# Shaping a minibinder for an Hcp protein from Aquincola

How does a small helical protein grip a surface made mostly of loops, where a few oily side chains lie among charged groups and exposed backbone? That is the problem posed by this site on an Hcp family type VI secretion system effector from Aquincola. Every structure and binding effect described here is computed, and none has been measured.

The target sequence is: MAKGDMHLRIEGKSTGAIRGESNVASHIGEIEVKEWSWGMAAASGLGGAGTASRAALSELRLTKGVDSASTALMAVMRNNEQIKKAVLSVRKSGGAPAIDYLQVTIERGRITAFDIGTESPDSPVLVERIAIAFEKIDVTYSAQDEKGAKKAASSFSAEITG

The starting binder, 72 residues long, is: SDAEVDRLLDMIEAKLRQAIEDRDADEFIILREGGENLRFYFRLNRRQRRRLDRLEREIERAIREERRRRAQ

Computed backbone of the complex, before any changes:
């Protein structure tokens, strides 16, 4: 398991940059992320409706340790402050070169859940679990091309209107 | 803190020196991003800002030199 493979850069509309404690060279000052998830789901017609529904977008969910960003994030949620932008960056585990291959960017977000507790019943390690709703998401994949240096990027974008 | 910024600048400089010796072009990009983040997240005093400015120039020069060598 390689520490420092996932990072969050997050900026509140009023608070500005919310600094974490990473000293990974390309992510200095960002929040180290332990786990994250995001997805889309459409209801199946198999239960009787017969028609797949349009995909619903989940919130971005993250798990982080307690760090210098913790109290700022508590305040952002308590004050219902808009998250101007957040960028989740993922690099290859233990790899060289340590270049990010996946970035998830959300815009115009809001923290909808903040939980702090121990990681598991048998662990003294504290974790925070955060859910962020958003109006816009971009997912970018960047190939690391060792054979031709062409870094083709591909992306997905979705925006929630109204 | 001033001491924390100085430690991060020391790290960037040490990694840059090693990357130049190793001709590790990918590391130059990583270090450029690190410098941008240092400027974004931390308050730098005048000495620290001048030091970062110098490191950023060295990084950009290293990137240009590696591009020229690969174009030959």
């Amino acid at each position: 398991m390689a520490k420092g493979d996932m990072h969050l850069r997050i900026e509140g509309k009023s608070t500005g940059a919310i600094r974490g404690e990473s000293n990974v060279a390309s992510h200095i000052g960002e929040i180290e992320v332990k786990e994250w998830s995001w997805g889309m789901a459409a209801a199946s017609g198999l239960g009787g409706a017969g028609t797949a529904s349009r995909a619903a977008l989940s919130e971005l969910r993250l798990t982080k340790g307690v760090d210098s960003a913790s109290t700022a994030l508590m305040a952002v949620m308590r004050n219902n402050e808009q998250i101007k932008k957040a960028v989740l960056s993922v690099r290859k585990s233990g790899g060289a070169p340590a270049i990010d291959y996946l970035q998830v960017t959300i815009e115009r977000g809001r923290i909808t859940a903040f939980d702090i507790g121990t990681e598991s019943p048998d662990s003294p390690v504290l974790v925070e679990r955060i859910a962020i709703a958003f109006e816009k998401i971009d997912v970018t994949y960047s190939a690391q091309d060792e054979k031709g240096a062409k870094k083709a990027a591909s992306s997905f974008s979705a925006e929630i209107t109204g | 803190s001033d001491a924390e910024v100085d430690r991060l600048l020391d790290m960037i400089e040490a990694k840059l020196r090693q990357a130049i010796e190793d001709r590790d072009a990918d590391e130059f990009i990583i270090l450029r991003e690190g410098g941008e983040n240092l400027r974004f997240y931390f308050r730098l005093n005048r000495r620290q800002r001048r030091r970062l400015d110098r490191l950023e120039r060295e990084i950009e020069r290293a990137i240009r030199e590696e591009r020229r060598r690969r174009a030959q």

At the outset, the binder's first helix rests against target Ile28 and Ala25. Its second helix runs from target Pro97 to Arg9 and Arg19. Each design alters the current lead, meaning the best binder so far.

## Along the two helices

Assuming Phe40Trp were built, would it beat the starting binder? Most likely yes, the prediction says. Binder Phe40 lies against target Arg9 and Ala17, and tryptophan keeps both while also reaching Glu11. The broader ring probably covers more of this strand, and the design becomes the current lead.

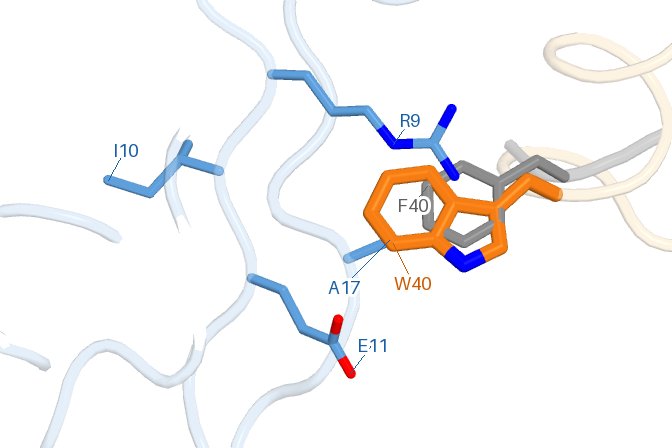
Phe40Trp beside target Arg9, Ile10, Glu11 and Ala17, with the old side chain gray, the new one orange and the target blue. Here and below, any dashes link polar atoms that lie close in one sampled model; some don't hold up in repeat predictions, and the text doesn't count them.

Following Ile30Arg and Gly34Asn, how does the binder compare with the current lead? It is predicted to bind far worse, with no reliable placement on the target. Binder Ile30 sits against target Ala25 and Ser26, and Gly34 skims the same loop. Longer, polar side chains may crowd it, though neither substitution is tested alone.

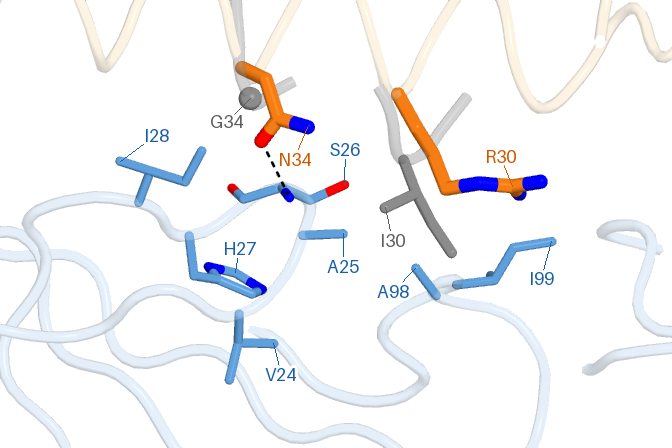
Ile30Arg and Gly34Asn near target Ala25, Ser26, Ile28 and Ile99.

Is a design with Glu4Trp, Met11Phe and Lys15Tyr a tighter or a looser binder? Looser, as modelled. Binder position 4 still only grazes target Arg19, and position 15 stays on target Ala25. Position 11 trades target Ile28 for Ala25, so the added rings may cost a useful hydrophobic contact while reaching nothing new.

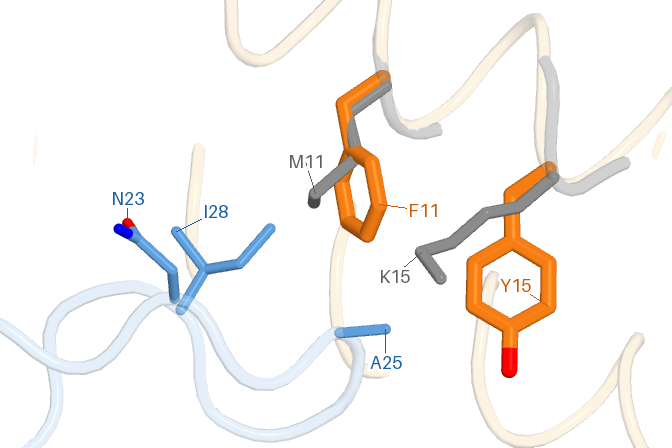
Met11Phe and Lys15Tyr near target Asn23, Ala25 and Ile28.

Does binding drop with Asp26Ser and Ile30Ala? No, it is predicted to climb. Binder position 26 largely withdraws from target Pro97 and Ile99, while position 30 gives up target Ala25 and keeps Ser26. The reduced contact does not explain the gain, although shedding bulk or negative charge may ease the fit. Both substitutions enter the current lead.

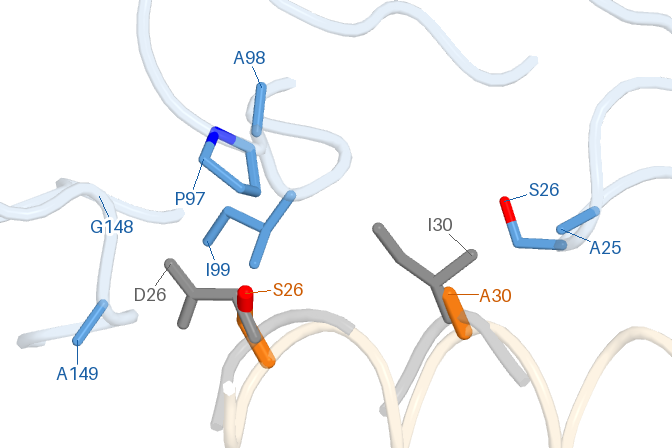
Asp26Ser and Ile30Ala near target Ala25, Ser26, Pro97 and Ile99.

What do Met11Ile, Ala30Ser and Phe42Asp do to binding? They are expected to impair it. Binder Ile11 stays on target Ile28, Ser30 makes a backbone hydrogen bond with target Ser26, and Asp42 turns a contact with target Arg19 into a salt bridge. But the binder shifts, and its Asn37 loses hydrogen bonds to target Glu30 and the Ile28 backbone. The new bonds apparently fail to repay that loss.

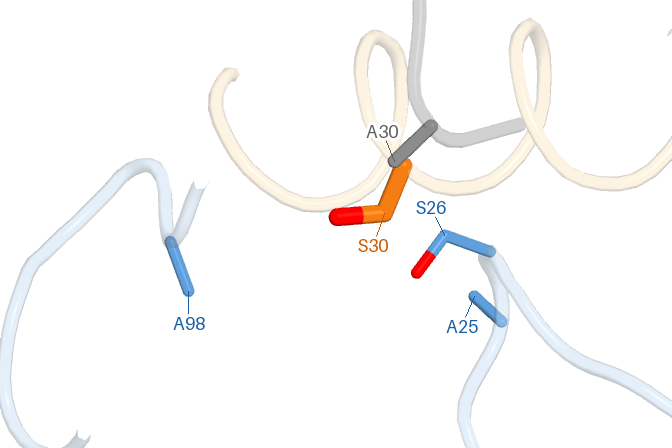
Ala30Ser beside target Ala25, Ser26 and Ala98.

## The central loop and its flanks

With Met11Gln, Asp24Glu and Tyr41Leu, is binding tightened or loosened? Greatly loosened, by the look of the model. Binder Tyr41 spans target Ala17, Arg19, Ile28, Gly29 and Glu30, whereas leucine keeps only Arg19 and Gly29. Binder Gln11 also leaves target Ile28, and Glu24 finds no lasting partner. Uncovering Ile28 is a plausible cause.

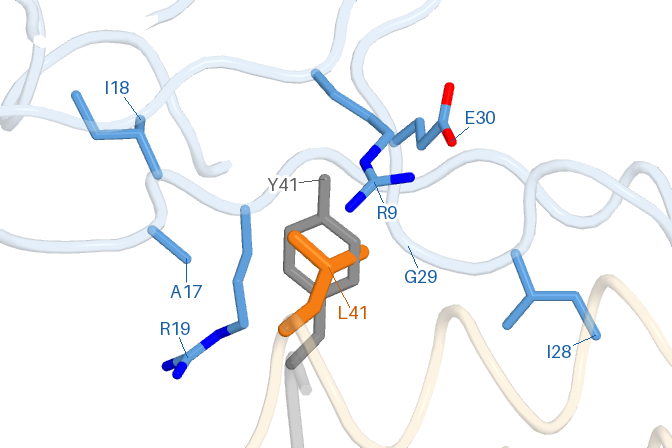
Tyr41Leu among target Ala17, Arg19, Ile28, Gly29 and Glu30.

Would a design carrying Leu31Glu, Glu33Ile and Tyr41Trp beat the current lead? Probably not, as it falls far short in prediction and has no dependable binding position. Tryptophan may be too bulky for the spot that binder Tyr41 fills. However, the design also puts a charge near target Ala25 and removes a polar neighbour of target Ser26, so the cause is uncertain.

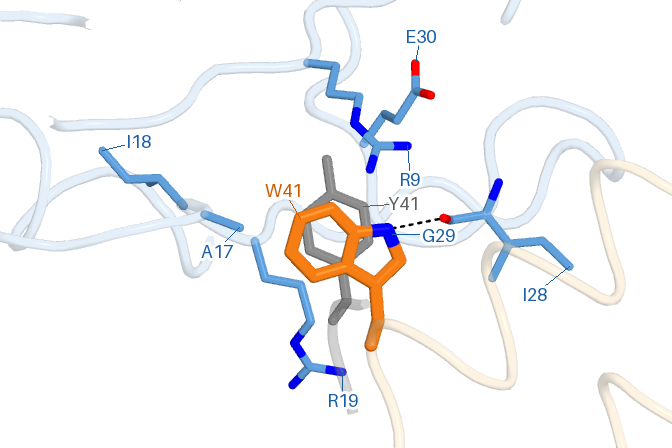
Tyr41Trp among target Ala17, Arg19, Ile28, Gly29 and Glu30.

How does binding compare after Ala30Glu and Leu31Glu? It is computed to be much worse, and the model cannot settle on a complex. Binder Ala30 meets target Ser26, and Leu31 brushes target Ala25. Glutamates here might be hard to keep hydrated, or be repelled by target Asp100.

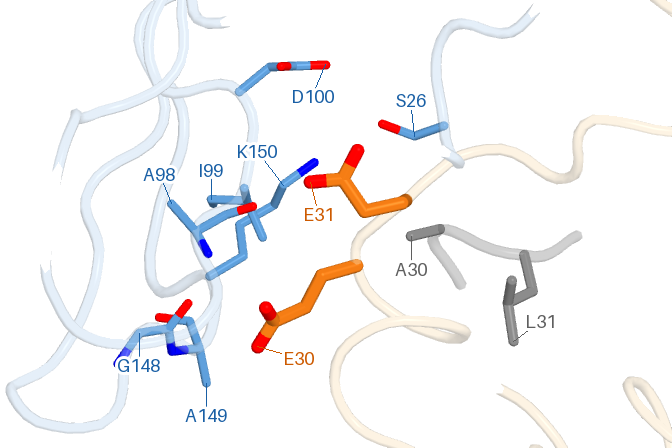
Ala30Glu and Leu31Glu, laid onto the earlier design's pose, near target Ser26, Ala98, Ile99 and Asp100.

Does Leu8His give a tighter or a looser binder? Neither, with predicted affinity about matching the current lead. Histidine leans on target Ile28 just as leucine does, which suggests that this position tolerates some polarity. The substitution is not kept at this point.

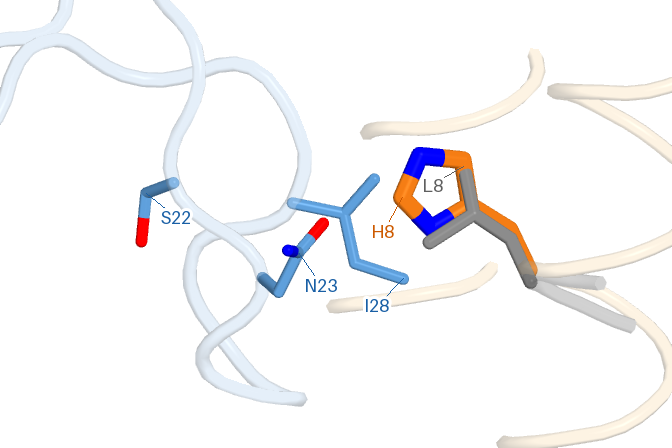
Leu8His near target Ser22, Asn23 and Ile28.

Does binding fall with Glu4Gln, Leu38Met and Tyr41Arg? Yes, the prediction falls steeply and yields no trustworthy arrangement. Binder Glu4 and Leu38 make only glancing contacts, with target Arg19 and Ile28 respectively. Arg41 is therefore the likeliest cause, since it replaces a well-seated ring with a positive charge beside target Arg19.

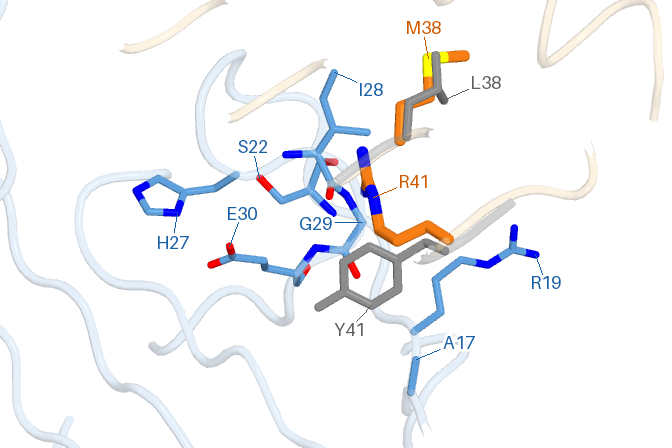
Leu38Met and Tyr41Arg, laid onto the earlier design's pose, near target Arg19, Ile28 and Glu30.

What is the effect of Asp24Phe, Ala30Ser and Trp40Asn? Predicted binding is badly impaired. Binder Phe24 gains a firmer contact with target Pro97, but Ser30 only skims target Ser26, and Asn40 gives up tryptophan's hold on target Arg9, Glu11 and Ala17. Binder Asn37 also loses a hydrogen bond to target Arg9. Leaving the strand bare probably matters most.

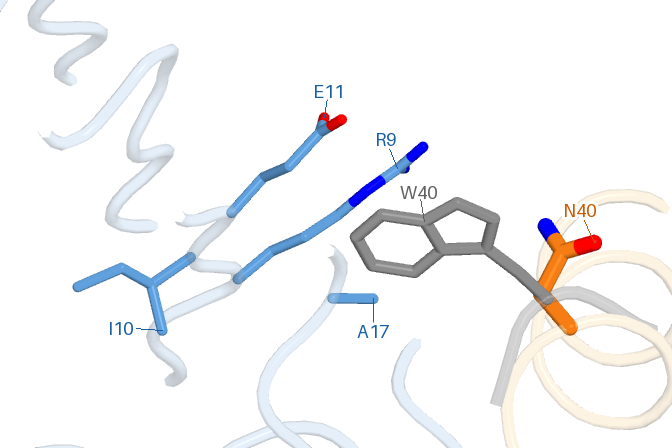
Trp40Asn beside target Arg9, Ile10, Glu11 and Ala17.

Do Asp24Tyr, Asn37Gln and Tyr41His tighten or loosen binding? They seem to loosen it sharply, with no credible complex predicted. Binder Asn37 hydrogen-bonds to target Arg9, Glu30 and the Ile28 backbone, and the longer glutamine may overshoot them. Histidine also offers a smaller, more polar ring at position 41, so blame cannot be assigned.

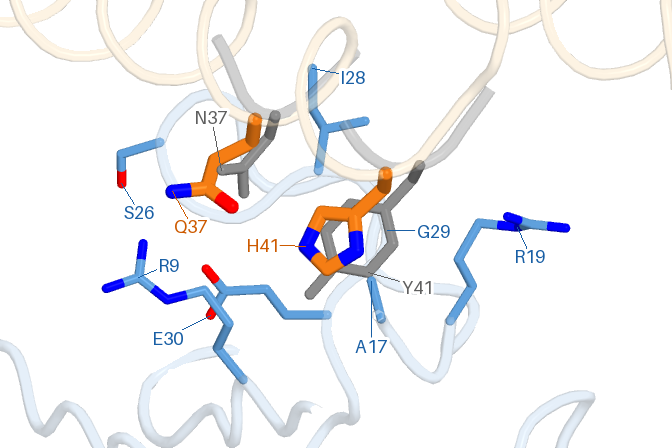
Asn37Gln and Tyr41His near target Arg9, Arg19, Ile28 and Glu30.

If Leu8His, Glu33Lys and Tyr41Phe were combined, would the design beat the current lead? Most likely yes, on the computed evidence. Binder Glu33 sits near the like charge of target Asp100, whereas lysine forms a salt bridge with target Glu30 and hydrogen bonds to His27 and the Ser26 backbone. Binder Phe41 keeps tyrosine's contacts and adds a backbone hydrogen bond to target Arg19.

Binder His8 stays on target Ile28 and made little difference alone, so the gain probably comes from position 33, position 41 or both. All three substitutions are carried forward.

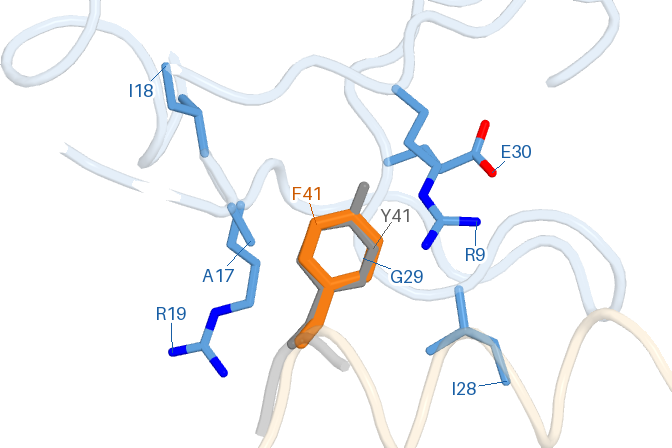
Tyr41Phe among target Ala17, Arg19, Ile28, Gly29 and Glu30.

## Around target Ala25, Ile28 and the site's edges

After Leu31Phe, how does the binder compare with the current lead? It is expected to bind worse. The ring presses on target Ala25, which leucine only brushes, but binder Lys15 loses that same residue. Binder Lys33 loses its bond to the target Ser26 backbone, and Phe41 leaves target Ile28. The extra bulk seems to disturb better contacts.

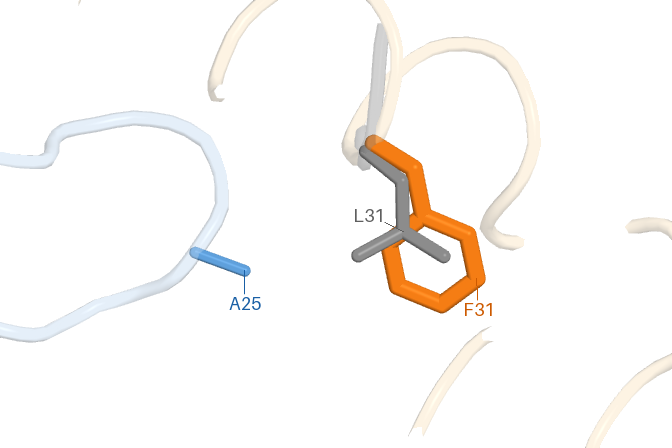
Leu31Phe beside target Ala25.

Is the Ile12Glu design tighter or looser? Much looser, in the prediction. Glutamate still touches target Ile28, but sets a charge against an oily side chain, probably at a high cost in lost hydration. Binder Phe41 also loses that residue, and new contacts to it from binder Leu38 and Phe42 apparently do not compensate.

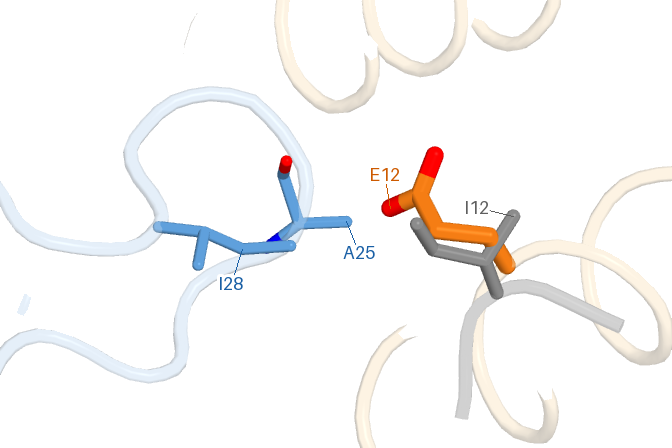
Ile12Glu near target Ala25 and Ile28.

Does binding decline with Lys33Leu, Phe41Trp and Phe42Trp? Yes, predicted binding declines heavily, and the binder's placement is uncertain. Leucine cannot make the salt bridge or side-chain hydrogen bonds of binder Lys33, and the larger rings may crowd target Arg19. Either could account for the result.

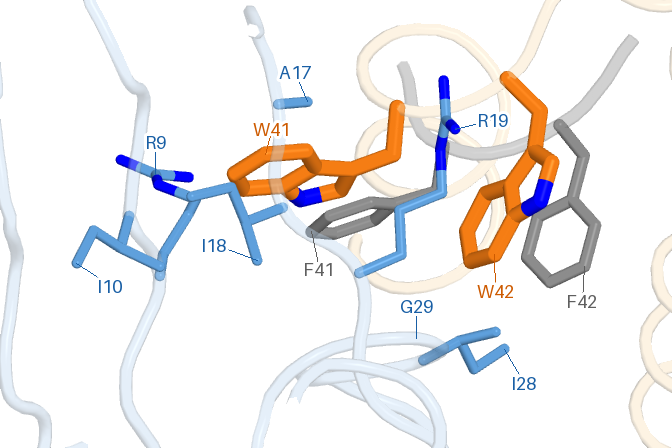
Phe41Trp and Phe42Trp near target Ala17, Arg19, Ile28 and Gly29.

And what do Ser26Trp, Lys33Thr and Trp40Gln do to binding? The model has them impairing it severely. Binder Trp26 reaches beyond target Ile99 to Gln144, Gly148 and Lys150. Yet Thr33 loses lysine's polar bonds, and Gln40, though hydrogen-bonded to target Arg9, no longer covers Glu11. New contacts at the rim seem unable to replace these.

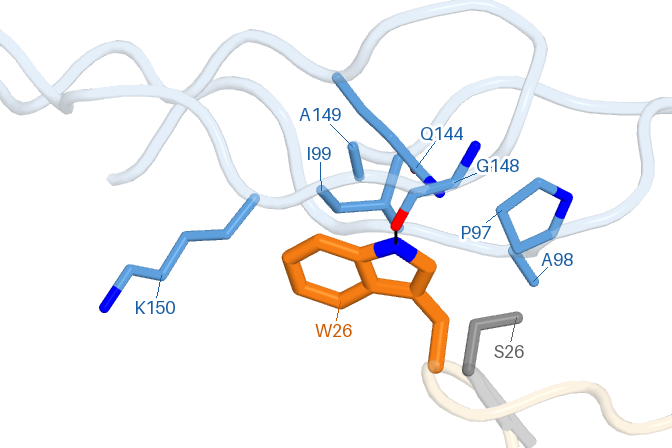
Ser26Trp near target Ile99, Gln144, Gly148 and Lys150.

## The whole interface

The best design overall carries Leu8His, Asp26Ser, Ile30Ala, Glu33Lys, Phe40Trp and Tyr41Phe. It is predicted to bind far better than the start, with a confidently modelled interface.

Its sequence is: SDAEVDRHLDMIEAKLRQAIEDRDASEFIALRKGGENLRWFFRLNRRQRRRLDRLEREIERAIREERRRRAQ

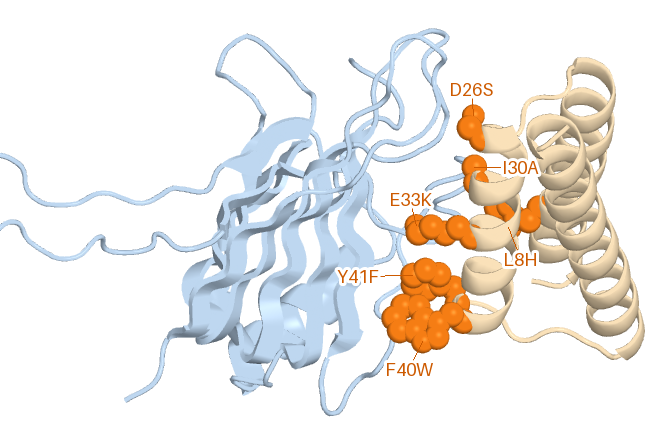
The final complex, with the target pale blue, the binder pale orange and side chains that differ from the start as orange spheres.

What does this target want from a binder? The predictions favor hydrophobic cover for target Ile28 from binder Met11, Ile12 and Phe41, with either leucine or histidine at position 8. They favor tryptophan at binder position 40, across target Arg9, Glu11 and Ala17. Binder Asn37 and Lys33 supply polar partners for target Glu30 and the loop backbone. Small residues at binder positions 26 and 30 are also favored, though that gain comes from changing them together.

The predictions argue most directly against a negative charge at binder position 12 and a bulky ring at 31. Less certainly, because other substitutions came along, they disfavor long charged side chains at 30, polar amides at 40, and leucine, histidine, arginine or tryptophan in place of the six-membered ring at 41. Above all, they favor keeping the central contacts intact over adding new ones at the edges.